Side-chain replacements in a nanobody against a Pseudomonas cytoplasmic protein

The target is a cytoplasmic protein from Pseudomonas, or possibly one domain of it: MQHFRVIVQLHRAYWCQFDIEHAAAEHALADVVRRFPEGEGYTLDIQRKTGERRLLESTPDGIRLLYAQGMFAKT

The starting nanobody, numbered sequentially along its chain, is: EVQLVESGGGLVQAGGSLRLSCAASGFTVSNNNVYWYRQAPGKEREWVAAIFGKDLTLYADSVKGRFTISRDNSKNTVYLQMNSLKPEDTAVYYCNVAVERSDGFSDNYWGQGTQVTVSS

All structures and outcomes here come from prediction, and no binding has been measured.

The first candidate combines Y35F, D55G, L58V and F105W, and it underperforms the starting design in silico. It has no reliable pose, so the cause is unclear. Among other things, it removes the Y35 hydroxyl that hydrogen-bonds to target E38 and shortens L58, which rests against the target's helical residues E26 and L29. The starting design remains the template, the best so far on which each candidate is built.

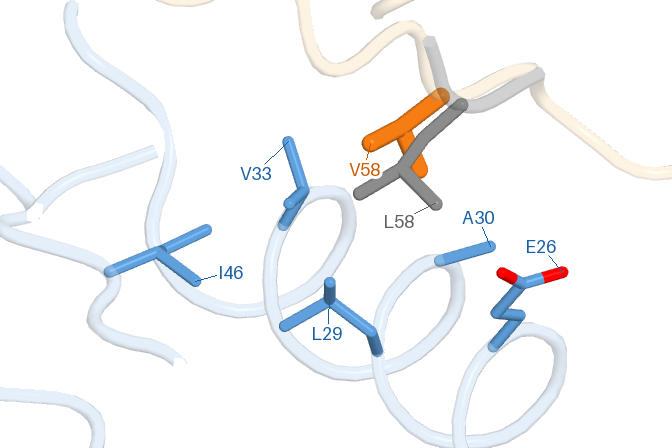
L58V near target E26, L29, A30 and V33, with the old side chain gray, the new one orange and the target's residues blue. The close-ups each come from a single predicted structure, whose polar contacts are dashed; the description keeps to bonds found in a majority of the models.

With F105L alone, in CDR3, computed binding is about unchanged. Phenylalanine lies against target Q9 and R12, while leucine keeps only Q9, and binder Y35 also loses its hold on target E38. The aromatic ring seems dispensable, but the replacement is not kept.

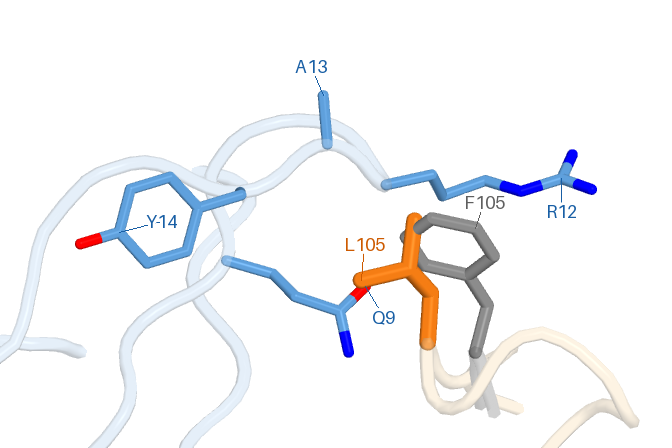
F105L near target Q9, R12, A13 and Y14.

L56H, in CDR2, scores far below the template. The leucine sits against target E26 and the terminal T75, whereas the histidine version has no dependable placement. A polar ring may be a poor substitute for hydrocarbon in this spot.

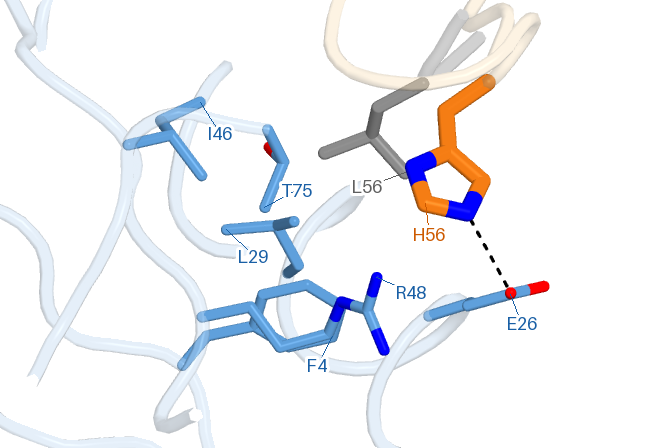
L56H among target F4, E26, L29, I46, R48 and T75.

N96T leaves computed binding roughly level and is set aside. Asparagine leans on target E38, which the shorter threonine only grazes. Binder N108 picks up packing against E38, perhaps compensating, while binder F52 loses its contact with target L44 and its backbone hydrogen bond to T75.

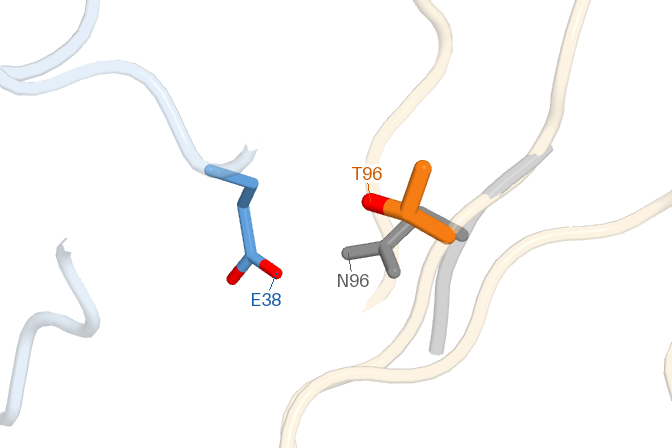
N96T beside target E38.

D55G is predicted to bind more tightly. The aspartate only brushes target R48 and T75, but glycine makes a backbone-to-backbone hydrogen bond with T75. Binder L56 gains one too, and K54 settles against target K74 and T75, although F52 gives up L44 and its own bond to T75. Glycine allows backbone angles that other residues resist, which probably lets CDR2 fit the end of the target chain. This becomes the template.

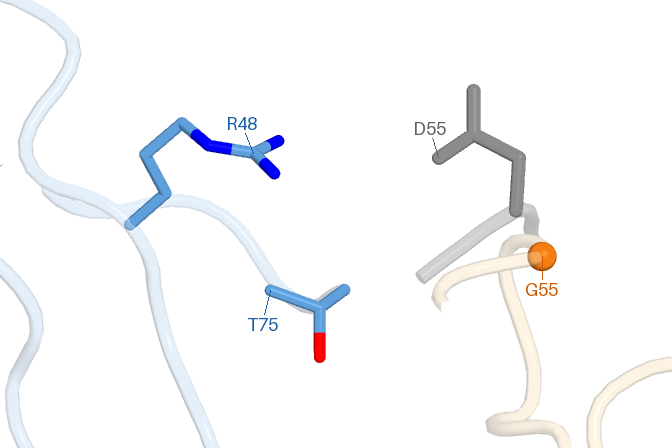
D55G near target R48 and T75.

Y35A, F52M, L56I and F105Y together send computed binding sharply down, with no trustworthy pose. The set strips away the Y35 ring that covers target V33 and E38 and the F52 ring against V33 and I46. It also alters the side chains facing T75 and R12, so no single replacement can be blamed.

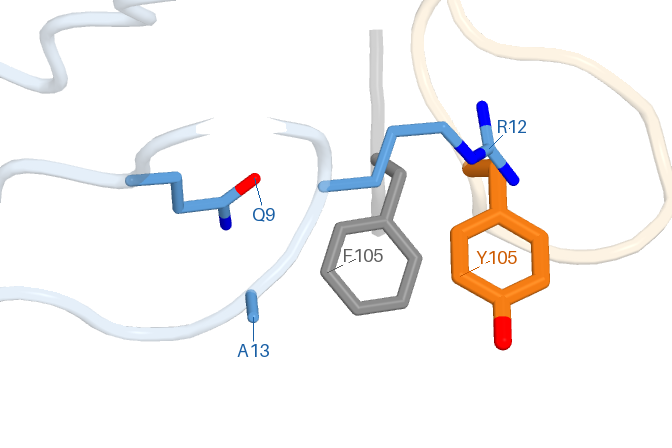
F105Y near target Q9, R12 and A13, with the variant laid onto the earlier design's pose.

L56V by itself underperforms the template by a wide margin in silico. Leucine meets target T75 through both packing and a backbone hydrogen bond, and the valine version cannot be placed reliably. Being hydrophobic is evidently not enough. Valine is shorter and branches right beside the backbone, which may cost reach or disturb the loop.

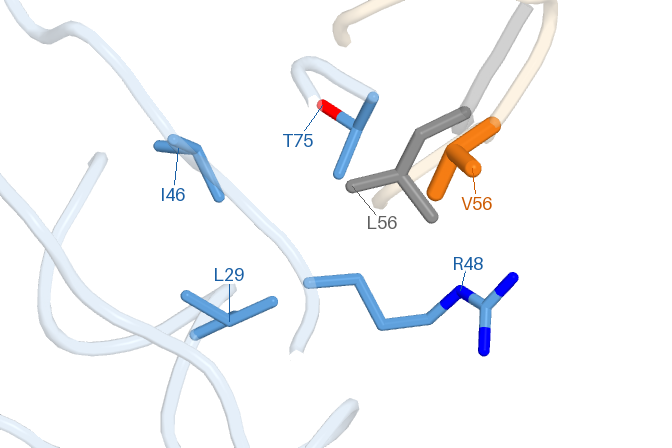
L56V near target L29, I46, R48 and T75.

The candidate with F52L, L58K, Y59M and F105T is predicted to bind much more weakly, and its pose is uncertain. Y59 hardly reaches target A30, but F52 and L58 cover a largely nonpolar patch that includes target L29, V33 and I46. Losing a ring and adding a charge there could be costly, even with target E26 nearby, though neither effect is isolated.

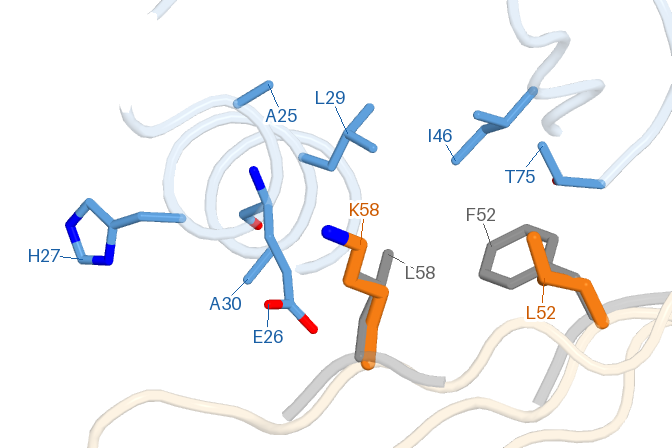
L58K and F52L near target E26, L29, A30 and I46, with the variant laid onto the earlier design's pose.

A98S, in CDR3, scores above the template and takes its place. Alanine just skims target E38, and serine skims both E38 and T43. A small hydroxyl is plausible beside those polar groups, but the contacts do not explain the gain, especially as binder F52 loses target V33 and binder K64 loses a salt bridge to target E26.

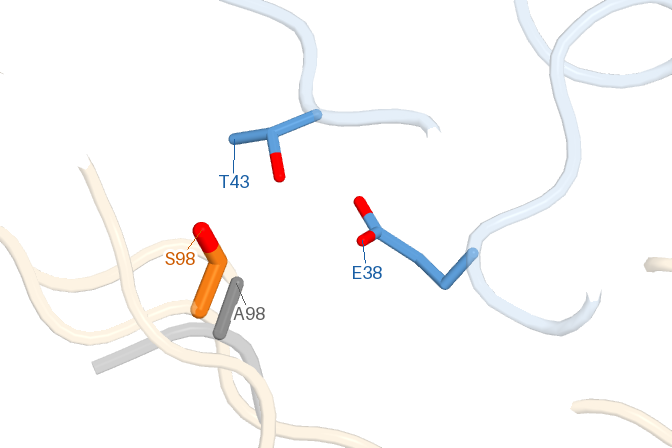
A98S beside target E38 and T43.

For N33M, F52S, L58T and E100H together, computed binding falls steeply and no convincing pose emerges. In the template, N33 hydrogen-bonds to the backbone of target L44, and E100 forms a salt bridge with target K74. Methionine cannot make that side-chain bond, histidine lacks the negative charge, and small polar residues at 52 and 58 offer little nonpolar cover. Any of these could contribute.

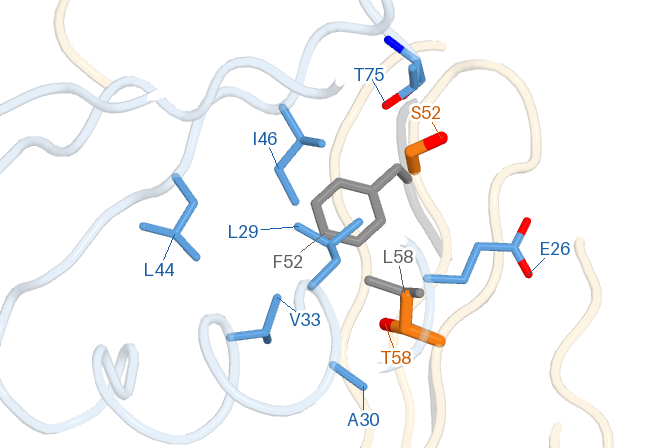
L58T and F52S near target E26, L29, V33 and I46.

Combining L56F, T57I, F105L and N108S outperforms the template in silico, and all four are carried forward. F56 keeps leucine's contacts with target T75 and extends to F4, E26 and L29. Position 57 has no lasting contact before or after. L105 retains target R12 but lets go of Q9 and A13, and S108 hydrogen-bonds to target E38 as asparagine did. The new ring is the most visible change, but this comparison cannot assign it the credit.

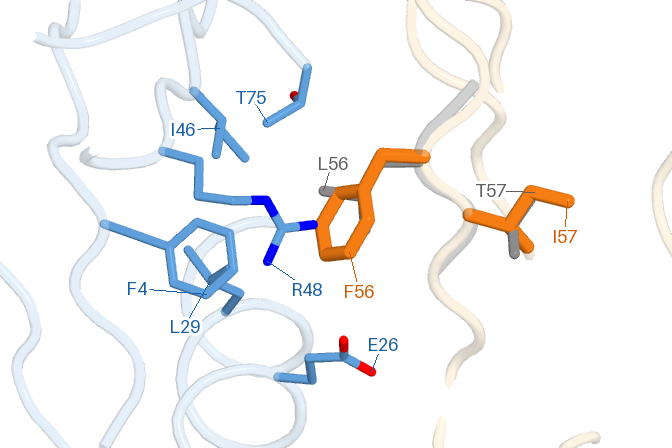
L56F and T57I near target F4, E26, L29 and T75.

The reversion F56L scores about level with the template, so F56 stays. Leucine loses target F4, E26 and L29 while preserving the packing and backbone bond at T75. The ring's extra contacts therefore seem to add little, and the previous gain probably owes more to the other replacements, singly or together.

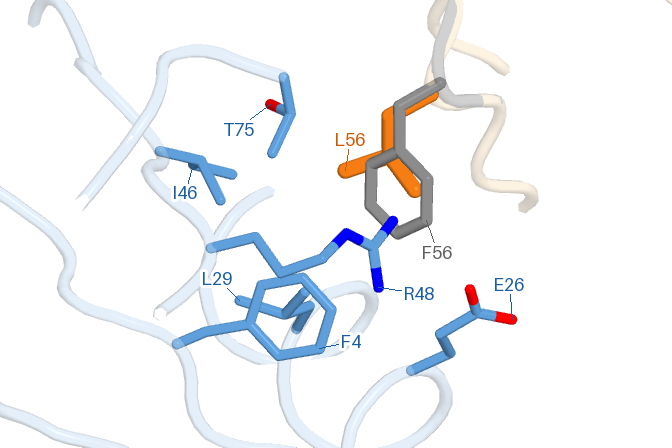
F56L among target F4, E26, L29, I46, R48 and T75.

F52E, L58E, E100M and S108N together score far below the template, without a credible pose. Glutamates replace the hydrophobic side chains against target I46 and L29, and the one at 58 could also repel target E26. Methionine at 100 cannot form the salt bridge to target K74. Asparagine at 108 served in earlier templates, so it is a less likely cause of so large a drop.

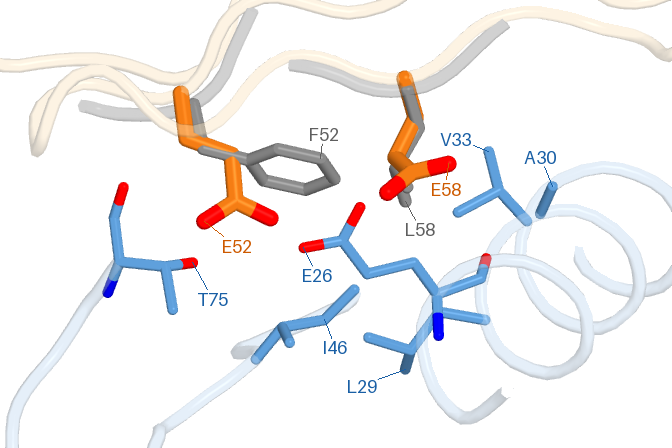
L58E and F52E near target E26, L29, V33 and I46, with the variant laid onto the earlier design's pose.

With F56L, L58I, D107G and S108R, predicted binding is much weaker. L56 again keeps only target T75, and I58 shifts from target E26 and L29 to L29 and A30. R108 forms a salt bridge with target E38 and hydrogen-bonds to T43 and the backbone of E38, G41 and Y42. However, G107 gives up the salt bridge to target R12, binder E100 loses its own to K74, and binder Y37 stops packing against E38. Binder R101 does move away from the like-charged R12. The lost charge pairs may outweigh what arginine adds, but the causes remain entangled.

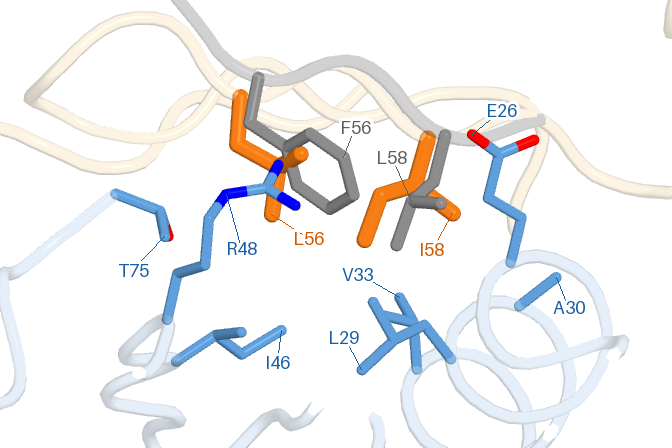
F56L and L58I near target E26, L29, A30 and T75.

S108H underperforms the template in silico. Serine simply hydrogen-bonds to target E38, while histidine bonds to and presses against both E38 and T43. Meanwhile binder N33 loses its bond to the target L44 backbone, and binder S106 leaves T43. The bulkier side chain may win its contacts by displacing its neighbors.

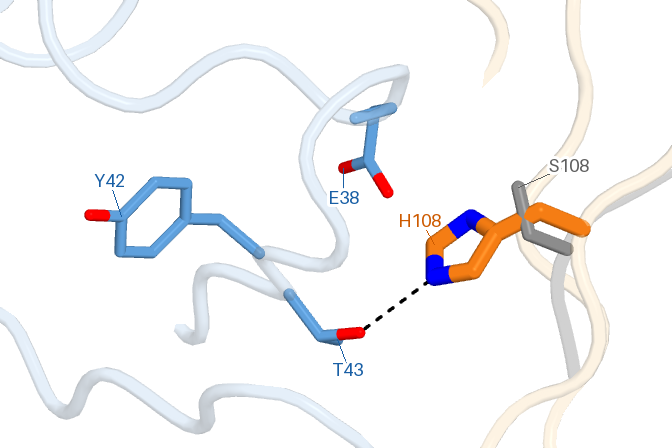
S108H near target E38, Y42 and T43.

E100D makes no real difference to computed binding and is not adopted. Aspartate keeps the salt bridge that glutamate makes with target K74, suggesting that either length can deliver the charge.

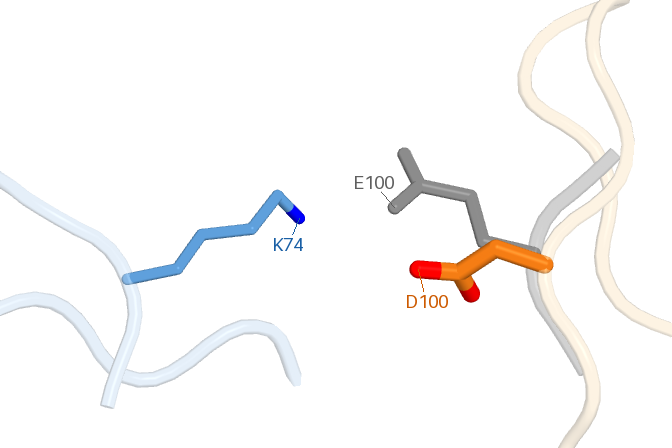
E100D beside target K74.

The best design overall carries D55G, L56F, T57I, A98S, F105L and N108S. It scores far above the start, with a confidently predicted interface in which S98 now hydrogen-bonds to target E38. Its sequence is: EVQLVESGGGLVQAGGSLRLSCAASGFTVSNNNVYWYRQAPGKEREWVAAIFGKGFILYADSVKGRFTISRDNSKNTVYLQMNSLKPEDTAVYYCNVSVERSDGLSDSYWGQGTQVTVSS

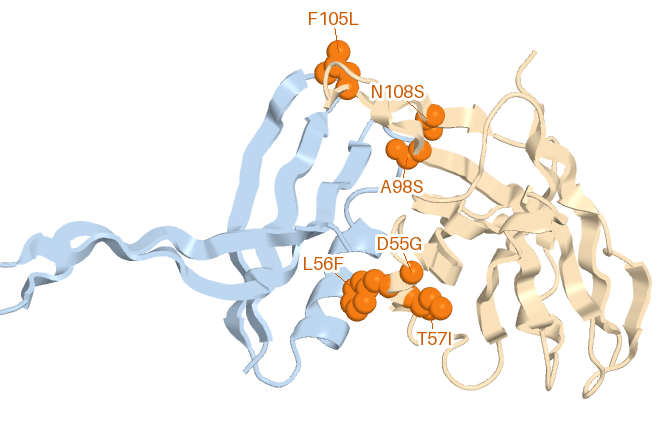
The final complex, with the target pale blue, the binder pale orange and the side chains that differ from the start as orange spheres.

Against this target, the predictions favor a CDR2 that follows the backbone of target T75, with glycine at binder position 55 and leucine or phenylalanine at 56, avoiding valine and histidine there. They also favor hydrophobic cover over the target helix and nearby I46, supplied by binder Y35, W47, F52 and L58. Every candidate that alters 52 or 58 scores lower, though always with other replacements present.

Around target E38, the favored arrangement has binder Y35, Y37 and W110 providing aromatic packing and serines at 98 and 108 providing hydrogen bonds, with N33 bonding to the target L44 backbone. Bulky residues at 108 are best avoided. Acidic residues at 100 and 107 pair with target K74 and R12, although their removal is never tested alone, and 105 accepts leucine or phenylalanine. Throughout, the predictions favor keeping these interactions intact over adding contacts that displace them.